Biochemist: The target is a bacterial thioesterase, and the binder is an 81-residue minibinder.

Target sequence: MSNSLNIETHKTINHNLCGTPKKISAGESLIEMKTTKDMAVDNKGLVHGGFIFGLADHAAMLAVNHPFVVLSGSSCRFLKPAMPGQLLIAEGKIIDEDGRKKTARVTVRRENEIIFTGDFTCVVLENHVLSPVQQSS

Starting binder: DEEDDEGLTFYERYMKARKKFAKFIGDKNATPDMLAQEDKDGNEEFFLEDASKDGYDYYGIAKYNSKTKKTTYKFSAEPKQ

Where does the binder sit?

Structural biologist: On a patch of the target's strands, where hydrophobic L30, L87 and I89 lie among charged K22, K23 and E32, and on its N-terminal loop, M1 to L5. These structures and outcomes are all model predictions, so experiments might show something different.

Biochemist: Is the binder's L48->K variant worth pursuing for binding?

Structural biologist: No, it is predicted to bind worse. L48, on strand 3, only grazes target M1, so its contacts don't explain why lysine leaves the binder without a reliable placement.

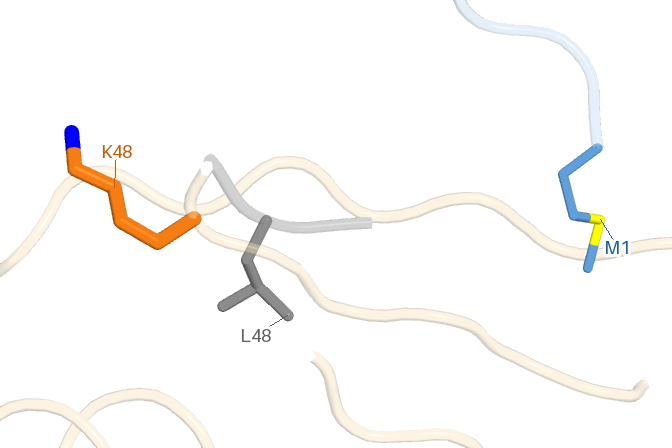
L48->K beside target M1, with the old side chain gray, the new one orange and target residues blue. In every panel, a dashed line is a polar contact in that particular model; the discussion ignores those that don't recur across predictions.

Biochemist: Would L35->V mature affinity?

Structural biologist: No, predicted affinity drops sharply. L35, on strand 2, nestles against target M1, S4, L5 and K22. The variant has no convincing pose, perhaps because the shorter valine cannot span those residues.

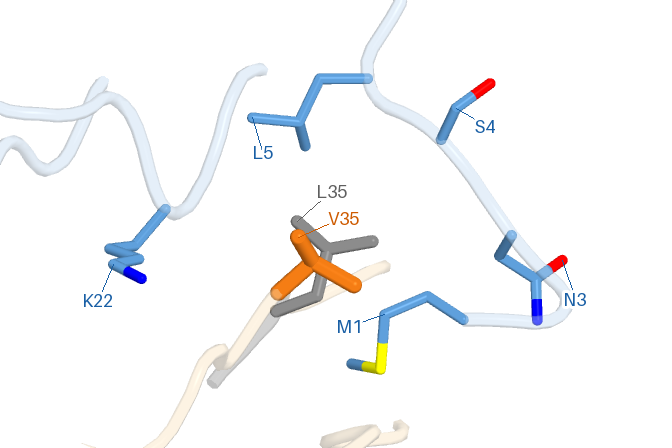
L35->V with target M1, N3, S4, L5 and K22.

Biochemist: Would R18->H bind better or worse than the running best?

Structural biologist: Far worse, by prediction. R18, on helix 1, forms a salt bridge with target E32 and leans on L87. Histidine is shorter and mostly neutral, which may be why docking becomes uncertain.

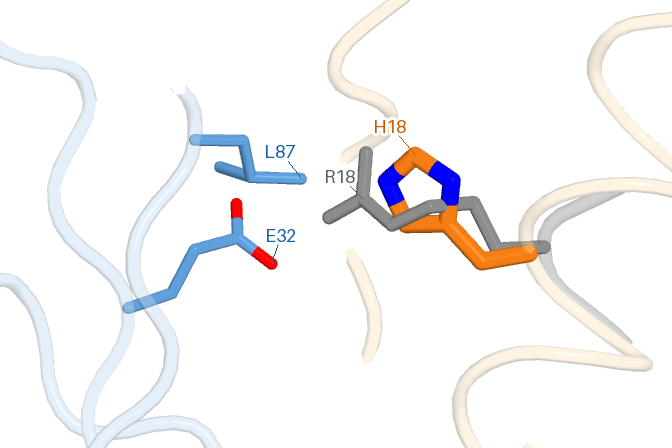
R18->H with target E32 and L87.

Biochemist: Is L35->M an upgrade or a downgrade?

Structural biologist: A large predicted downgrade, with no dependable pose. Methionine and valine are both hydrophobic, so the niche between the target's N-terminus and K22 seems to need leucine's particular shape.

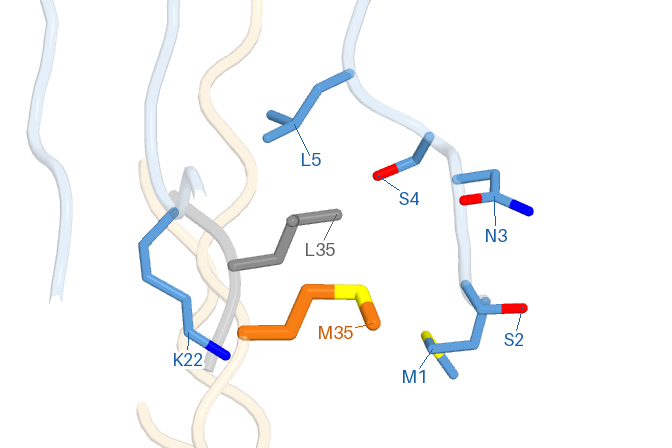
L35->M with target M1 through L5 and K22.

Biochemist: Is D33->F worth pursuing?

Structural biologist: No, modelled binding is much weaker and the placement unclear. D33, on strand 2, pairs with the positive charge of target K22, a salt bridge that phenylalanine cannot make.

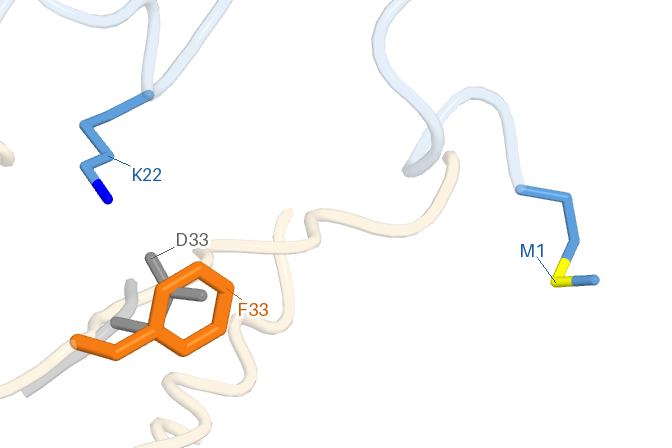
D33->F with target M1 and K22.

Biochemist: Would Q37->F count as affinity-maturing?

Structural biologist: Yes, predicted affinity improves. Q37, on strand 2, only brushes target S4, whereas phenylalanine lies against N3, S4 and L5. The ring probably buries more of that loop. This variant becomes the running best.

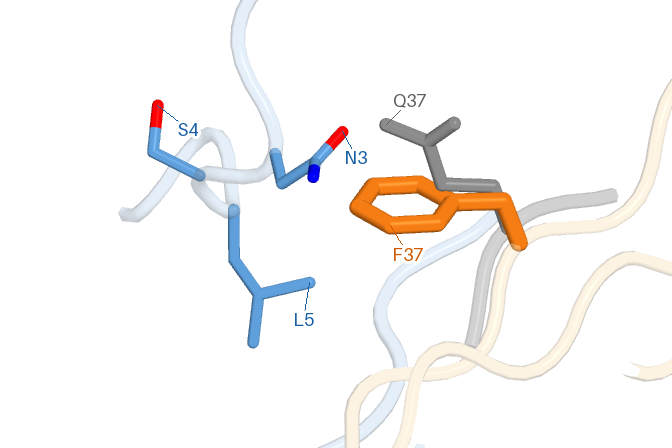
Q37->F with target N3, S4 and L5.

Biochemist: Does Y11->H bind better or worse than that running best?

Structural biologist: Much worse in the model. Y11, on helix 1, rests against target I89, E91 and R109 and hydrogen-bonds to the backbone of E111. Histidine yields no settled pose, plausibly because it lacks that reach.

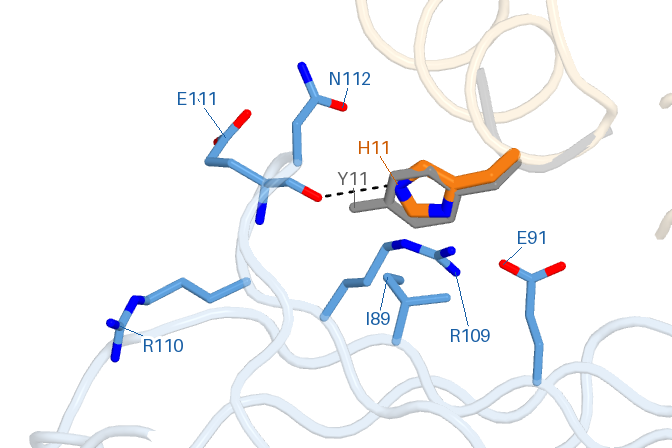
Y11->H with target I89, E91 and R109 through N112.

Biochemist: Is F10->Y with A36->M an upgrade or a downgrade?

Structural biologist: A steep predicted downgrade, with uncertain docking. F10, on helix 1, covers target K23 and L30. The binder's A36, on strand 2, touches target K23 and makes a backbone-to-backbone hydrogen bond with K22. A buried hydroxyl or a crowded strand pairing could be responsible, but the effects can't be separated.

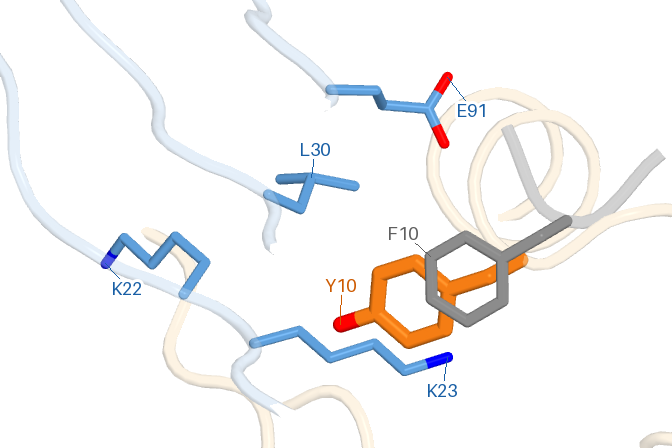
F10->Y with target K22, K23, L30 and E91.

Biochemist: Is F10->W with Y14->L worth pursuing?

Structural biologist: No, it is expected to bind far worse, and no clear pose emerges. Y14, also on helix 1, contacts target L30 and hydrogen-bonds to E32. Leucine cannot make that bond, and tryptophan may be too bulky beside target K23 and L30. Either could matter.

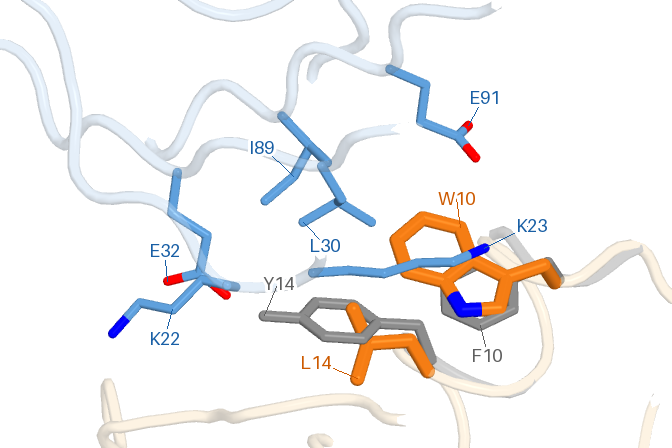
F10->W and Y14->L laid onto the earlier design's pose, with target K22, K23, L30, E32, I89 and E91.

Biochemist: Does S66->A mature affinity?

Structural biologist: No, computed affinity stays about flat. Neither side chain at this loop position keeps contact with the target. Elsewhere, binder Y14 picks up packing against target K22, but the substitution isn't kept.

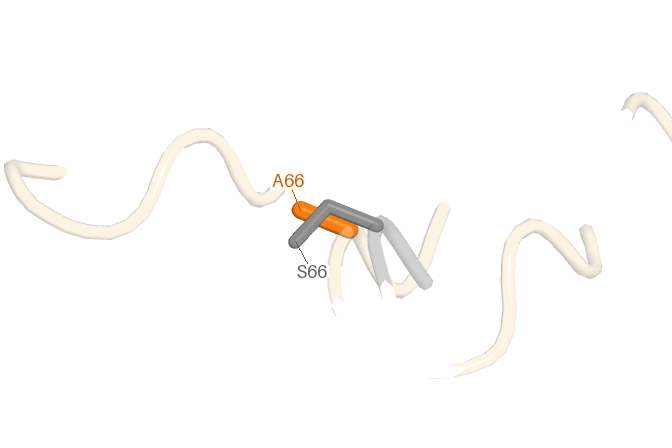
S66->A, with no target residue near enough to draw.

Biochemist: Would Y11->S bind better or worse?

Structural biologist: Far worse, the model suggests, with no trustworthy placement. Serine keeps a hydroxyl but lacks the ring that covers target I89 and carries the hydroxyl to the E111 backbone. Together with histidine, that suggests the whole tyrosine matters.

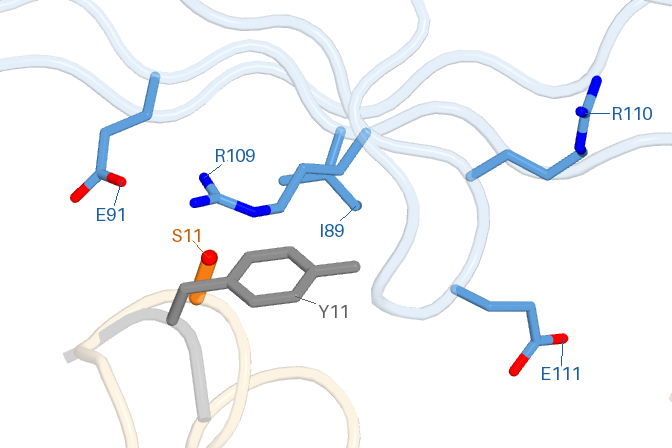
Y11->S with target I89, E91, R109, R110 and E111.

Biochemist: Is M34->H an upgrade or a downgrade?

Structural biologist: A major downgrade in predicted binding, leaving the pose unresolved. M34, on strand 2, hydrogen-bonds to target K22 through its backbone. Histidine could do the same, so that contact doesn't explain the loss.

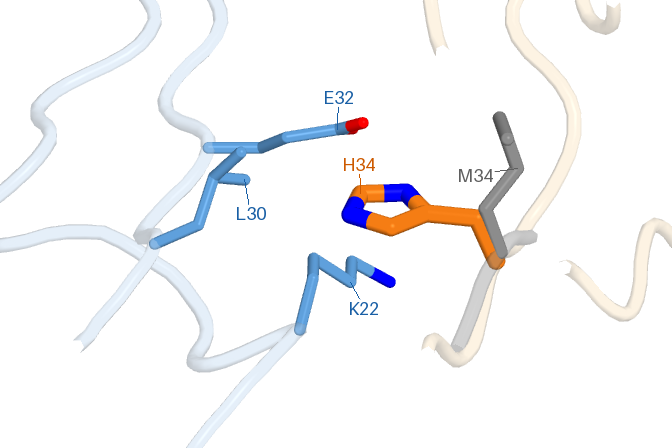
M34->H laid onto the earlier design's pose, with target K22, L30 and E32.

Biochemist: Is F47->N worth pursuing?

Structural biologist: Not for binding, which is predicted to be about unchanged. In the running best, F47 on strand 3 rests on target N3. Asparagine only skims it, and binder K19 loses its salt bridge with target E111. Neither ring nor bridge appears essential, though the variant isn't adopted.

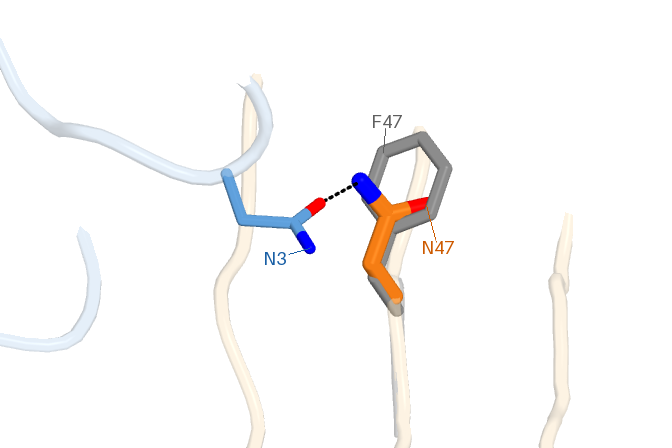
F47->N with target N3.

Biochemist: Would A36->Q be affinity-maturing?

Structural biologist: No, it severely erodes predicted affinity, and the binder can't be placed with confidence. Alanine sits against target K23 while its backbone pairs with K22. A longer side chain may obstruct that approach, which also fits the earlier variant containing A36->M.

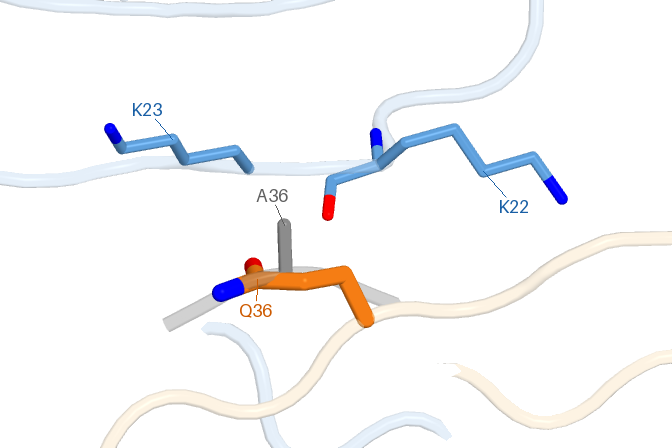
A36->Q with target K22 and K23.

Biochemist: How would R18->K bind compared with the running best?

Structural biologist: Worse, according to the prediction. Lysine preserves the salt bridge with target E32 but loses the packing against L87, and binder K19 no longer pairs with target E111. Positive charge alone seems insufficient, and arginine's longer, flat-ended side chain may supply the rest.

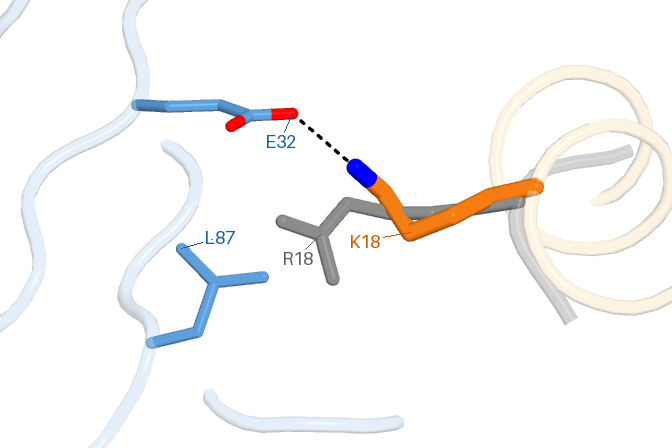
R18->K with target E32 and L87.

Biochemist: Is E38->L an upgrade or a downgrade?

Structural biologist: A large computed downgrade, without a credible pose. E38, on strand 2, forms a salt bridge with target K23 while lying near the like-charged E28. Leucine removes both interactions, so the attraction probably outweighs the repulsion.

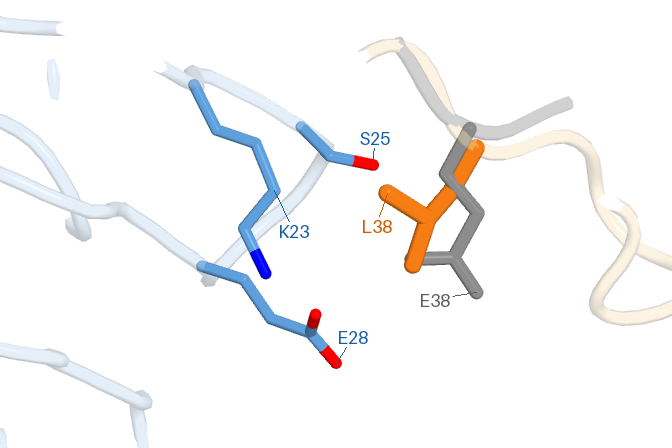
E38->L with target K23, S25 and E28.

Biochemist: Is M15->I with R18->V worth pursuing?

Structural biologist: No, predicted binding is far poorer and the docking ambiguous. M15, on helix 1, makes only glancing contact with target L87 and I89. Valine at binder position 18 cannot pair with target E32, which fits the other arginine replacements, but isoleucine may contribute too.

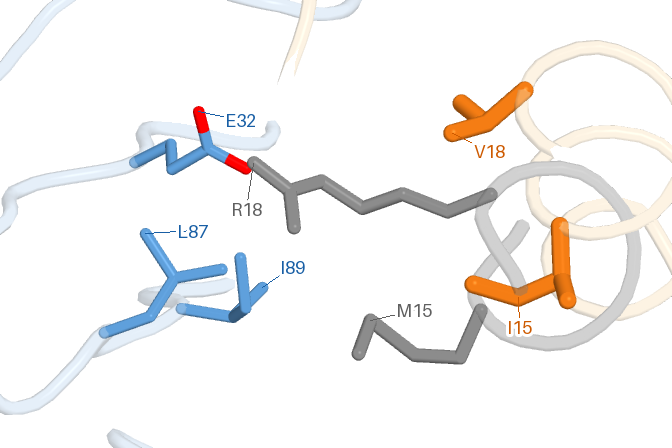
M15->I and R18->V with target E32, L87 and I89.

Biochemist: Would F47->E mature affinity?

Structural biologist: Yes, modelled affinity rises. Phenylalanine contacts target N3, while glutamate lies against both M1 and N3. Since neutral asparagine made little difference, glutamate's reach or its negative charge near the target's amino terminus may be what helps. It joins F37 in the running best.

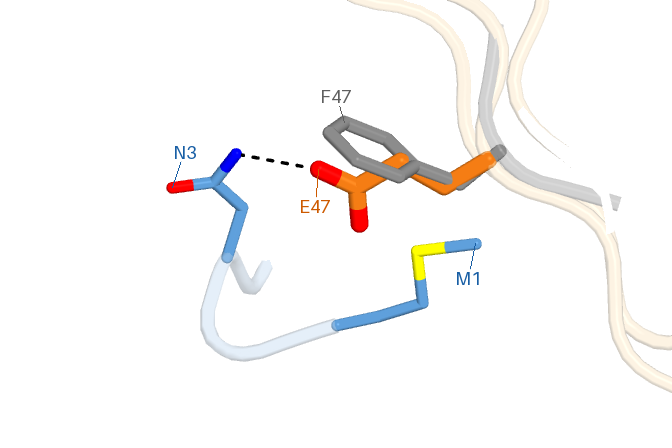
F47->E with target M1 and N3.

Biochemist: Would A17->V with T31->D bind better or worse than that?

Structural biologist: Better, by prediction, and both are kept. Position 17, on helix 1, has no lasting target contact with either side chain. The binder's loop residue T31 grazes target K34, while aspartate sits near the like-charged target E32. These contacts don't explain the gain, and neither substitution can be credited alone.

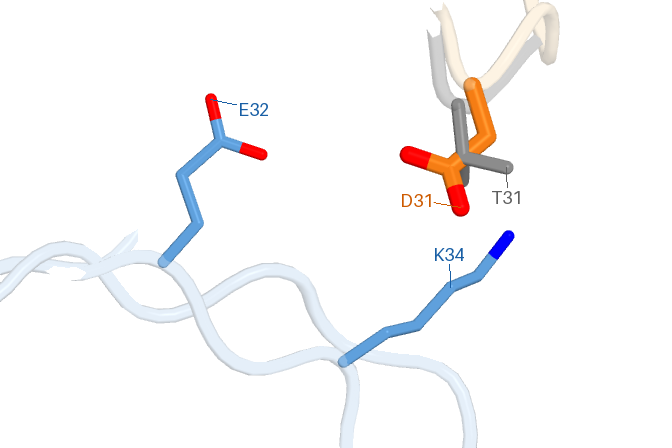
T31->D with target E32 and K34.

Biochemist: Which design is best overall?

Structural biologist: The one carrying A17->V, T31->D, Q37->F and F47->E. It is predicted to bind far better than the start, with a confidently modelled interface in which binder E47 also hydrogen-bonds to target S2 and N3.

Final binder: DEEDDEGLTFYERYMKVRKKFAKFIGDKNADPDMLAFEDKDGNEEFELEDASKDGYDYYGIAKYNSKTKKTTYKFSAEPKQ

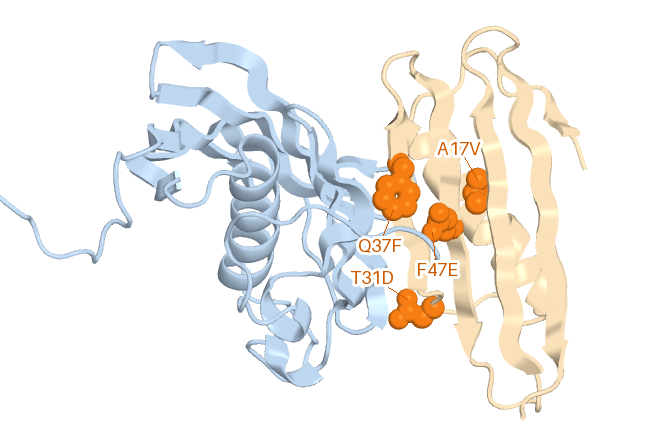
The final complex, with the target pale blue, the binder pale orange and side chains that differ from the start as orange spheres.

Biochemist: So what does this target want from a binder?

Structural biologist: On helix 1, the predictions favor tyrosine at 11, reaching across target I89 to the E111 backbone, and arginine at 18, engaging target E32 and L87. The binder's aromatic F10 and Y14 cover target L30, though neither is changed alone.

On strand 2, they favor acidic residues at 33 and 38 facing target K22 and K23, leucine at 35, a small alanine at 36 and the original methionine at 34. Against the target's N-terminal loop, they prefer phenylalanine at binder position 37 and glutamate at 47. The binder's V17 and D31 are supported only as a pair.

They argue against shortening the helix anchors, replacing the strand 2 acids with hydrophobic residues, crowding the backbone pairing or placing lysine at 48. Even conservative substitutions at binder positions 18 and 35 are predicted to weaken binding.